Q: A cysteine sits in a surface loop of the target, a probable molybdenum cofactor guanylyltransferase from Prolixibacteraceae, and an 89-residue minibinder is modelled against that region.

Target sequence: MKEEIGGIIMAGGMSSRMGTDKALVTFEGKRLIDYAIDLLKPFCSEIIISTNIRAHEKLGLRTVADVYQKCGPIGGLHAALAETNFDHNIVISCDVPFVQPELIELLLANTSGFNAVVPTHKCGVEPLIAVYRKEMASFFETQLIERNYKLQQVIHSSKLNLLEVDHLVAKYPRLFDNMNSMEELNKF

Starting binder: MRKYFPNVDLSKLSDELLEKLGKRVTAAYFGLKPSFEDFEFENEEDKKEIEKIFEGMDPNKMPDEVYDRLEEFQELLKEEYYKRVRERQ

In silico complex, binder last:
């Protein structure tokens, strides 16, 4: 029997940093945020958008703004996890159009006994393409109050499954490629 | 932006060495001080520059500067990896 799963699209912090609304920039005729929405729809009972940009309210999904502002990605993640109605939530940044459903399936299959399932691969760790339990919201709030904003460091002290996924990178070489390296392709 | 590693040229590294470095940076985020004994560098200048990534690591008090350096280096590794992937297409 399939557990009901929440979806969280991280759209706020990266957009303000770039000086443009990256979520609405198109890549190959499709908005970046629509890649994330389409990826999550088959898995999620509700998708919420973590954003501080008011225009995102018109996207037709519930939006959640940061409670602790200017604290990096942990601020958006905290606010979204506090607002979700679901115990397990798929988190994805809006700038990774090459992420595949097979990765989501693998992360969800590995949640038992952990508060977070975060992929690791030959080029790093992806804490914004991951599964988090709602109960992490209170832990993130404590860290935000203590001014601990470095997400990778913060999640280390939780029940973390750092899941090795090099086999998926071999199958999908661009799996974790993001739009920062394709800015010239997005200027249209 | 290359605040900590303005002179490192990752394009010279083999795919294998690039992967080994990525795994070492990931381990360092979680408090393990890496060794380079199993790495095959072609020259000492590259070895010395890369070893600077891990200067000042202290599992009891990891300074923000060390995390910032690790974060910068991880981004450089990811950029080089995906540059190679795109060039092969």
């Amino acid at each position: 029997m399939k557990e009901e799963i929440g979806g969280i699209i991280m759209a706020g912090g990266m957009s303000s940093r770039m000086g443009t609304d990256k979520a609405l920039v198109t890549f190959e005729g499709k908005r970046l945020i629509d890649y994330a929405i389409d990826l999550l729809k088959p898995f999620c009972s509700e998708i919420i958008i973590s954003t501080n940009i008011r225009a995102h309210e018109k996207l037709g999904l519930r939006t959640v703004a940061d409670v602790y502002q200017k604290c990096g990605p942990i601020g958006g993640l905290h606010a979204a996890l506090a607002e979700t109605n679901f115990d397990h939530n798929i988190v994805i940044s809006c700038d990774v159009p090459f992420v595949q459903p097979e990765l989501i399936e693998l992360l969800l299959a590995n949640t038992s006994g952990f508060n977070a399932v975060v992929p690791t691969h030959k080029c790093g760790v992806e804490p914004l393409i991951a599964v988090y339990r709602k109960e992490m919201a209170s832990f993130f709030e404590t860290q935000l109050i203590e001014r601990n904003y470095k997400l990778q460091q913060v999640i280390h002290s939780s029940k973390l499954n750092l899941l090795e996924v090099d086999h998926l990178v071999a199958k999908y070489p661009r799996l974790f490629d993001n739009m920062n390296s394709m800015e010239e392709l997005n200027k249209f | 932006m290359r605040k900590y590693f303005p002179n490192v040229d990752l394009s010279k590294l083999s795919d294998e060495l690039l992967e080994k470095l990525g795994k070492r940076v990931t381990a360092a985020y979680f408090g393990l001080k890496p060794s380079f004994e199993d790495f095959e560098f072609e020259n000492e200048e590259d070895k010395k520059e890369i070893e600077k990534i891990f200067e000042g690591m202290d599992p009891n008090k990891m300074p923000d500067e060390v995390y910032d350096r690790l974060e910068e280096f991880q981004e450089l590794l990811k950029e080089e990896y995906y540059k190679r992937v795109r060039e092969r297409q």

How are variants judged?

A: Each is compared with the parent, the best design so far. Structures and outcomes alike are computed, with a predicted interface score standing in for any experiment.

Q: What does K23Y+V85L do to the binder?

A: It brings a predicted loss. K23, on helix 1, forms salt bridges with target E164 and D166, while V85, on helix 3, rests against target P173. Losing the charge may matter, but the variant has no reliable pose to inspect.

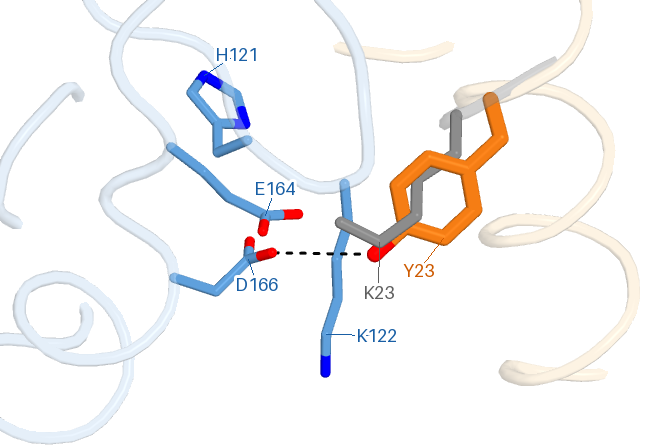
K23Y, with the old side chain gray, the new one orange, and target residues including E164 and D166 blue. Throughout, dashed lines are the polar contacts of just the one model drawn; a bond that most other predictions lack is treated as absent in the text.

Q: And Y82A?

A: The modelled interface deteriorates, leaving the binder's placement uncertain. This helix 3 tyrosine lies against target R174, F176 and D177 and hydrogen-bonds to the F176 backbone. Alanine probably leaves that surface uncovered.

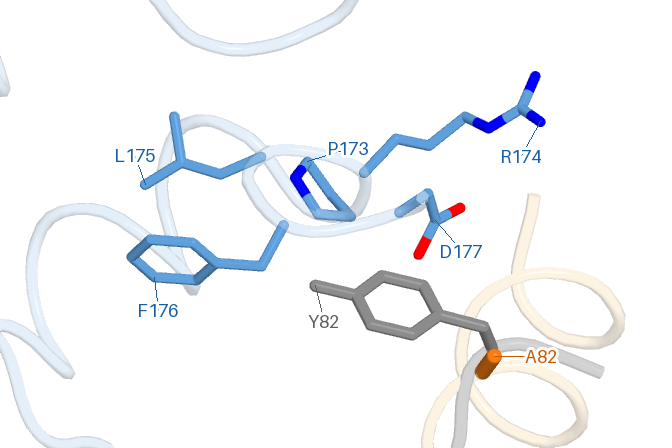
Y82A beside target R174, F176 and D177.

Q: What about D64L+K78R, both on helix 3?

A: It is inferior by the score. D64 touches target K150, and K78 pairs with target E126 while bonding to the F176 backbone. Arginine keeps the charge but changes the shape; without a dependable pose, neither substitution can be singled out.

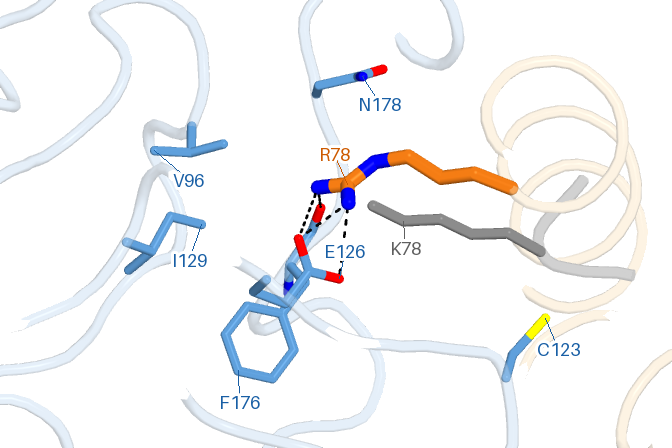
K78R near target C123, E126 and F176.

Q: How does T26Q+Y67K fare?

A: A loss is predicted, with no settled pose. T26 on helix 1 meets target V125, and Y67 on helix 3 lies along target K150 and Q153. A lysine there might repel K150, though the longer glutamine could also interfere.

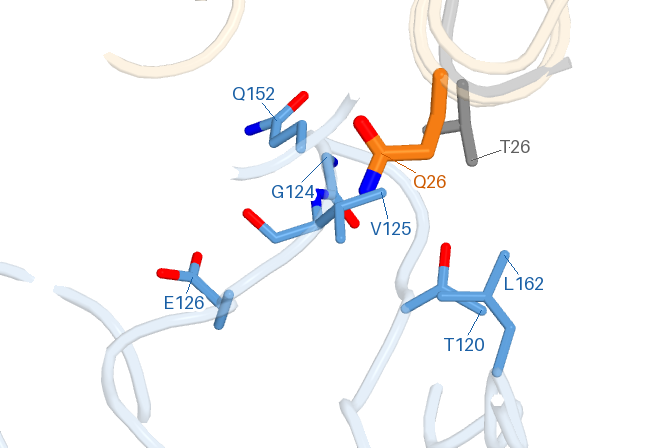
T26Q laid onto the parent's pose, with target T120, V125 and Q152.

Q: What happens with E19K+L32E?

A: A large predicted gain makes this the parent. Position 19 on helix 1 touches target K122 either way, and loop position 32 has no consistent partner before or after. These contacts do not explain the gain.

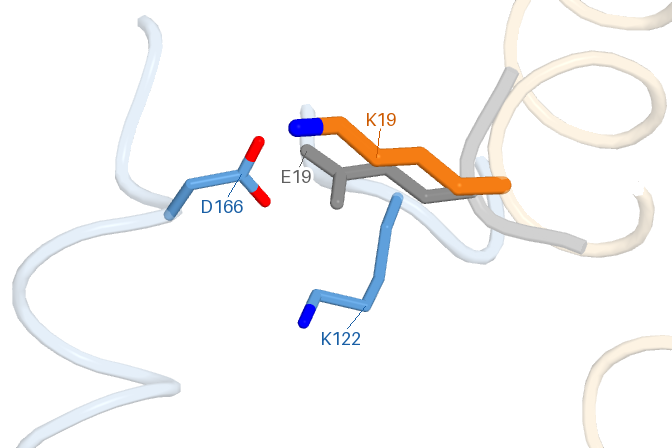
E19K with target K122 and D166.

Q: And Y67D+Y82L?

A: The modelled interface deteriorates sharply, and the pose is unresolved. Y67 hydrogen-bonds to the target backbone at Q152, as Y82 does at F176. The shorter replacements presumably cannot reproduce those bonds or the broad ring contacts.

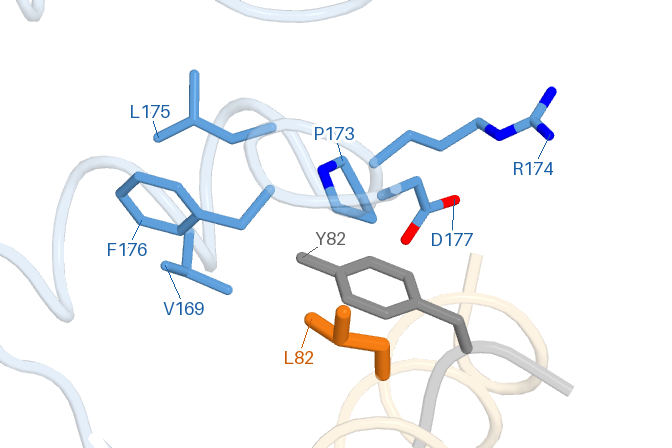
Y82L near target R174, F176 and D177.

Q: What about Y29Q+K78M?

A: It is far inferior by the score, with no trustworthy placement. Y29 on helix 1 leans on target Q152. Methionine resembles the hydrocarbon stem of K78 but cannot form its salt bridge to target E126, a plausible part of the cost.

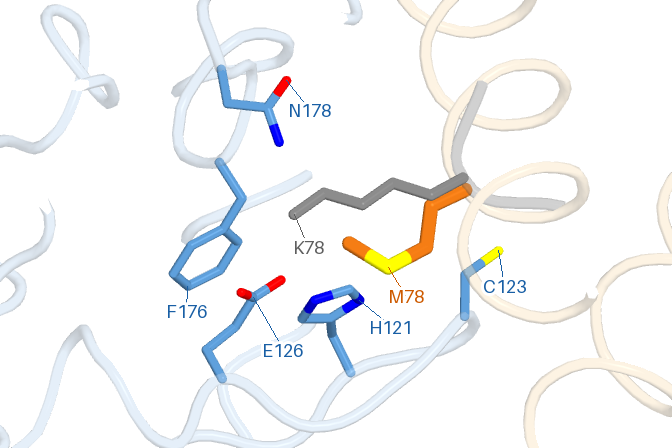
K78M beside target C123, E126 and F176.

Q: What does R86K do?

A: It gives a predicted loss. R86, late in helix 3, bridges to target D177 and E184. Lysine keeps the D177 pairing but loses E184 as the pose shifts, suggesting that arginine's reach helps.

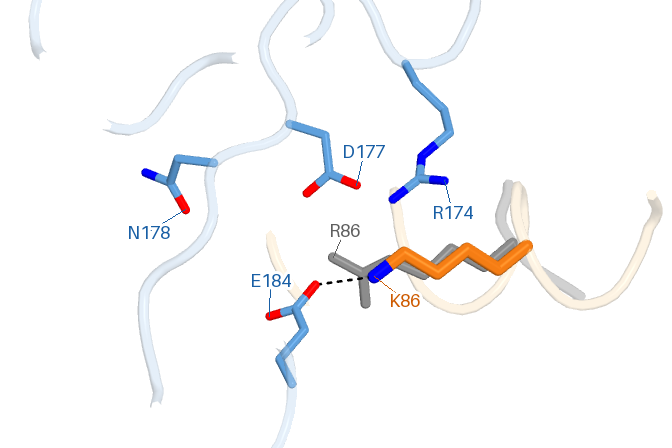
R86K with target R174, D177 and E184.

Q: And Y29F+K78Q?

A: The predicted loss is large. F29 still touches target Q152, but Q78 offers target E126 only a neutral hydrogen bond and leaves C123 and F176. Binder K23 also loses target D166. Every K78 replacement so far accompanies a loss, although none is isolated.

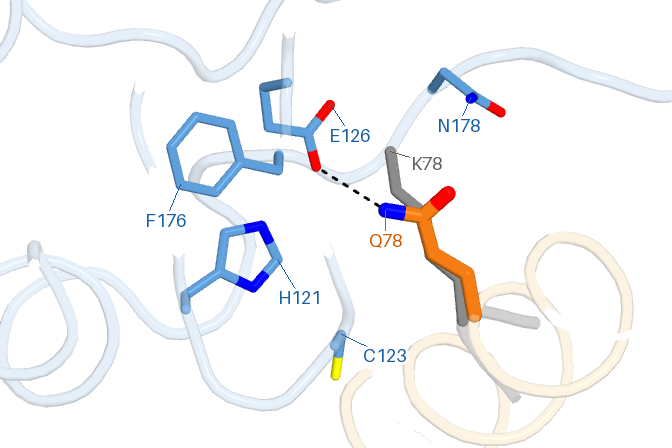
K78Q near target C123, E126 and F176.

Q: How does F30M fare, on helix 1?

A: The modelled interface improves, and M30 is carried forward. Phenylalanine touches target H156, L160 and L162, methionine only L162. However, binder Y29, D64 and Y67 gain contacts with target H156, K150 and Q152 respectively, so the flexible side chain may let the binder settle better.

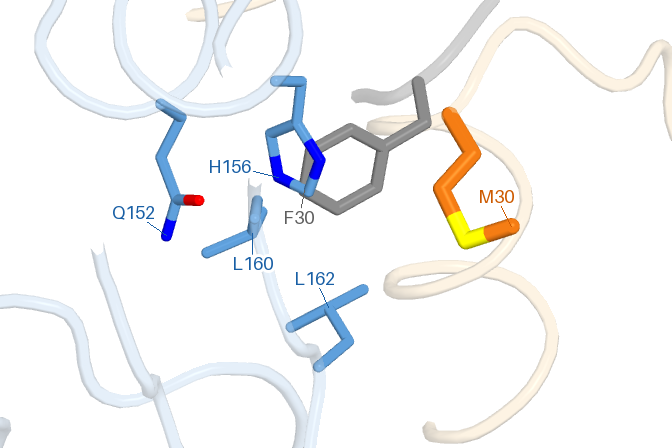
F30M beside target H156, L160 and L162.

Q: What about V85R+R86Q?

A: This variant is inferior by the score. R85 hydrogen-bonds to the target's P173 backbone and takes over the D177 salt bridge, while Q86 disengages. Binder Y81 also loses target V169. Moving the charge along the helix apparently does not replace the original arrangement.

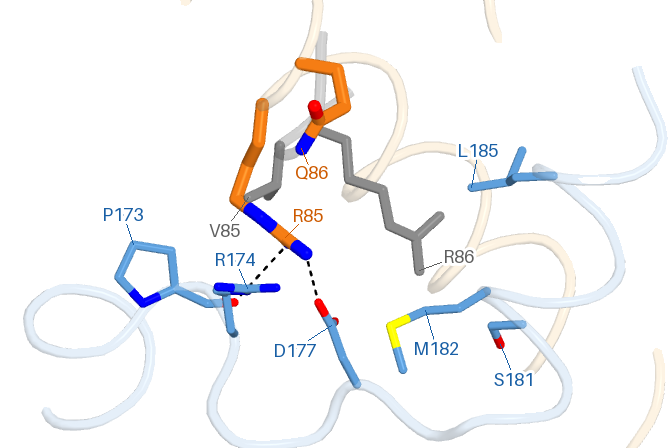
V85R+R86Q with target P173, R174 and D177.

Q: And the reversion K19E?

A: A predicted loss follows. E19 still touches target K122, but the pose shifts and binder K23 loses its bridges to target E164 and D166. Lysine may better suit that acidic neighbourhood in this parent.

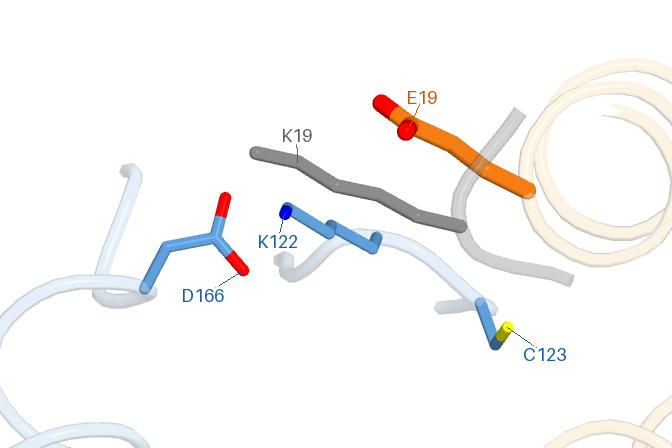
K19E near target K122, C123 and D166.

Q: What happens with K23N+D68P?

A: The score is essentially level, so the parent stays. The pose is different: N23 trades its salt bridges for target G124 and the V125 backbone, while position 68 on helix 3 leaves target K150 for target R17. A similar score can thus hide another arrangement.

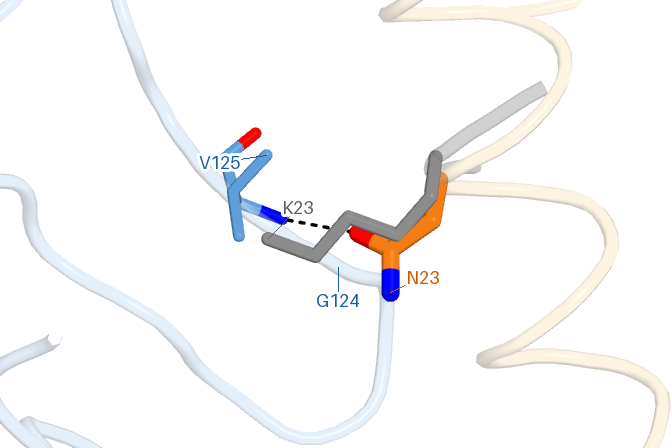
K23N with target G124 and V125, the old binder laid onto the new pose.

Q: And K19E+Y29L?

A: It is superior by the score and becomes the parent. E19 stays beside target K122. Y29 touches target V125, Q152 and H156; in the shifted pose, L29 keeps Q152 and forms a backbone-to-backbone hydrogen bond with Q153, while binder M30 gains V125 and Q152. Since K19E alone is a loss, the gain points to leucine, whose smaller size may let the backbones approach.

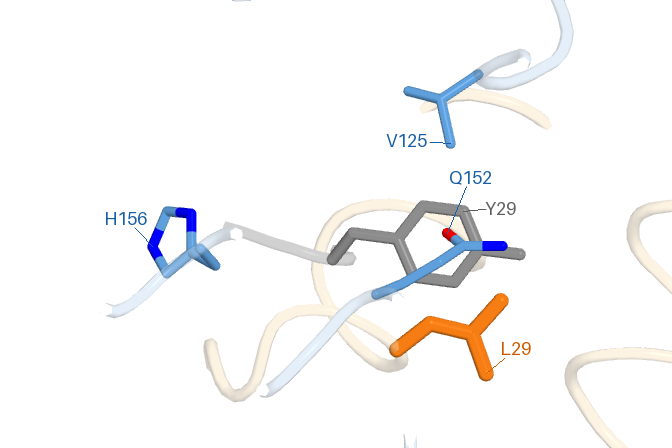
Y29L beside target V125, Q152 and H156.

Q: What does M62E+R86D do?

A: The modelled interface deteriorates. Loop residue M62 only grazes target K150, and E62 has no lasting partner. D86 keeps target P173 but loses R174 and the D177 salt bridge. An acid near D177 is the likelier cause, though it is not isolated.

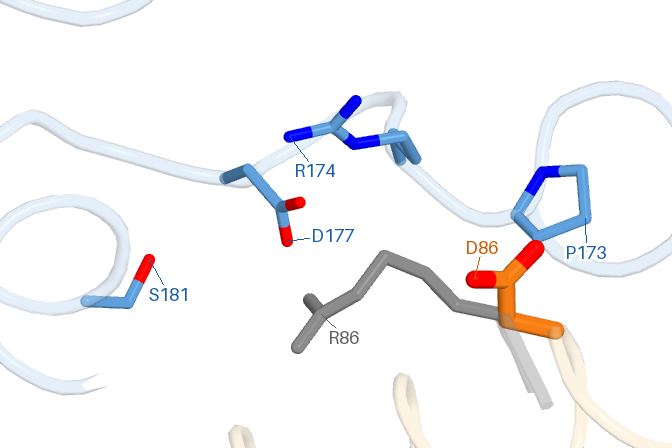
R86D with target P173, R174 and D177.

Q: How about Y82V+Q89M?

A: That is a large predicted loss. Y82 now hydrogen-bonds to target H121 and E126 and lies against F176, whereas valine merely brushes P173 and D177. Terminal residue 89 meets target P173 either way, so the missing tyrosine probably dominates, consistent with Y82A.

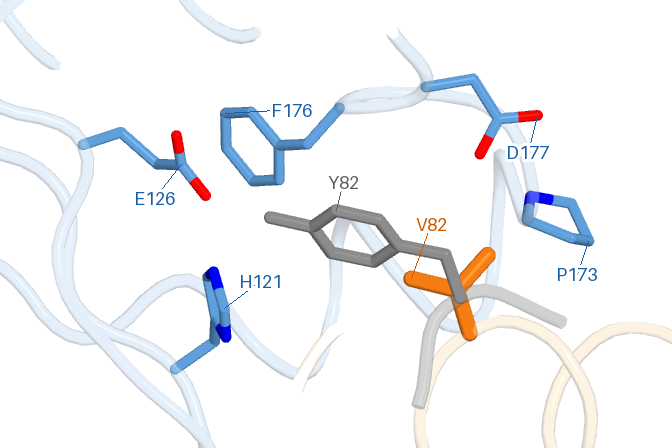
Y82V near target H121, E126 and F176.

Q: And Q74T, on helix 3?

A: The score is about unchanged, and the parent is kept. Q74 touches target G124 and hydrogen-bonds to Q152, which threonine hardly reaches. New contacts, including binder E79 with target N180, may compensate.

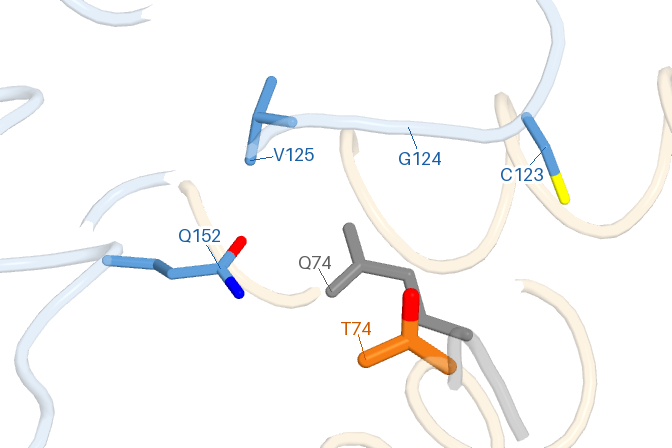
Q74T beside target G124 and Q152.

Q: Which design ranks highest overall?

A: The one carrying Y29L+F30M+L32E, with position 19 back to glutamate. It is far superior to the start by the score, and its interface is confidently predicted.

Final binder: MRKYFPNVDLSKLSDELLEKLGKRVTAALMGEKPSFEDFEFENEEDKKEIEKIFEGMDPNKMPDEVYDRLEEFQELLKEEYYKRVRERQ

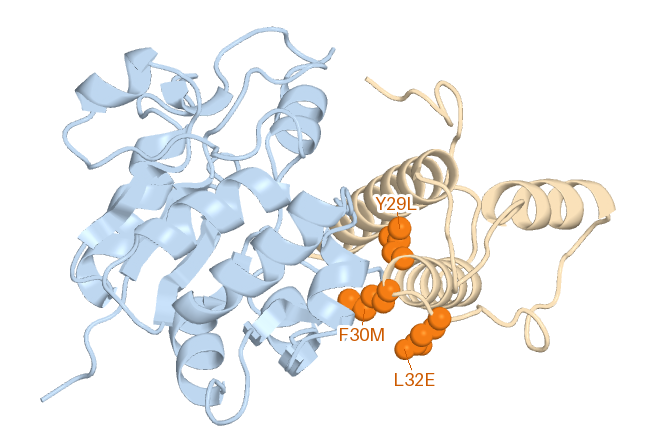
The final complex, with the target pale blue, the binder pale orange and side chains that differ from the start as orange spheres.

Q: What does this target want from a binder?

A: On helix 3, the predictions favor lysine at 78, lying along target C123 and pairing with E126; tyrosine at 82, against target H121 and F176; and arginine at 86, reaching target D177. Single substitutions support the last two. Binder Y67 bonds to the target backbone at L151 and Q152, D64 pairs with target K150, and V85 meets target P173, though these change only in combinations. Y81 also covers the target's cysteine loop but is never varied.

On helix 1, they favor nonaromatic hydrophobic side chains: leucine at 29 by target Q152, and methionine at 30 against target V125, H156 and L162. Nearby E32 ends up hydrogen-bonded to target H156, although its separate contribution is unknown. The predictions argue against shrinking Y82 or replacing R86 and, less directly, against neutralizing K78 or putting a charge at 67.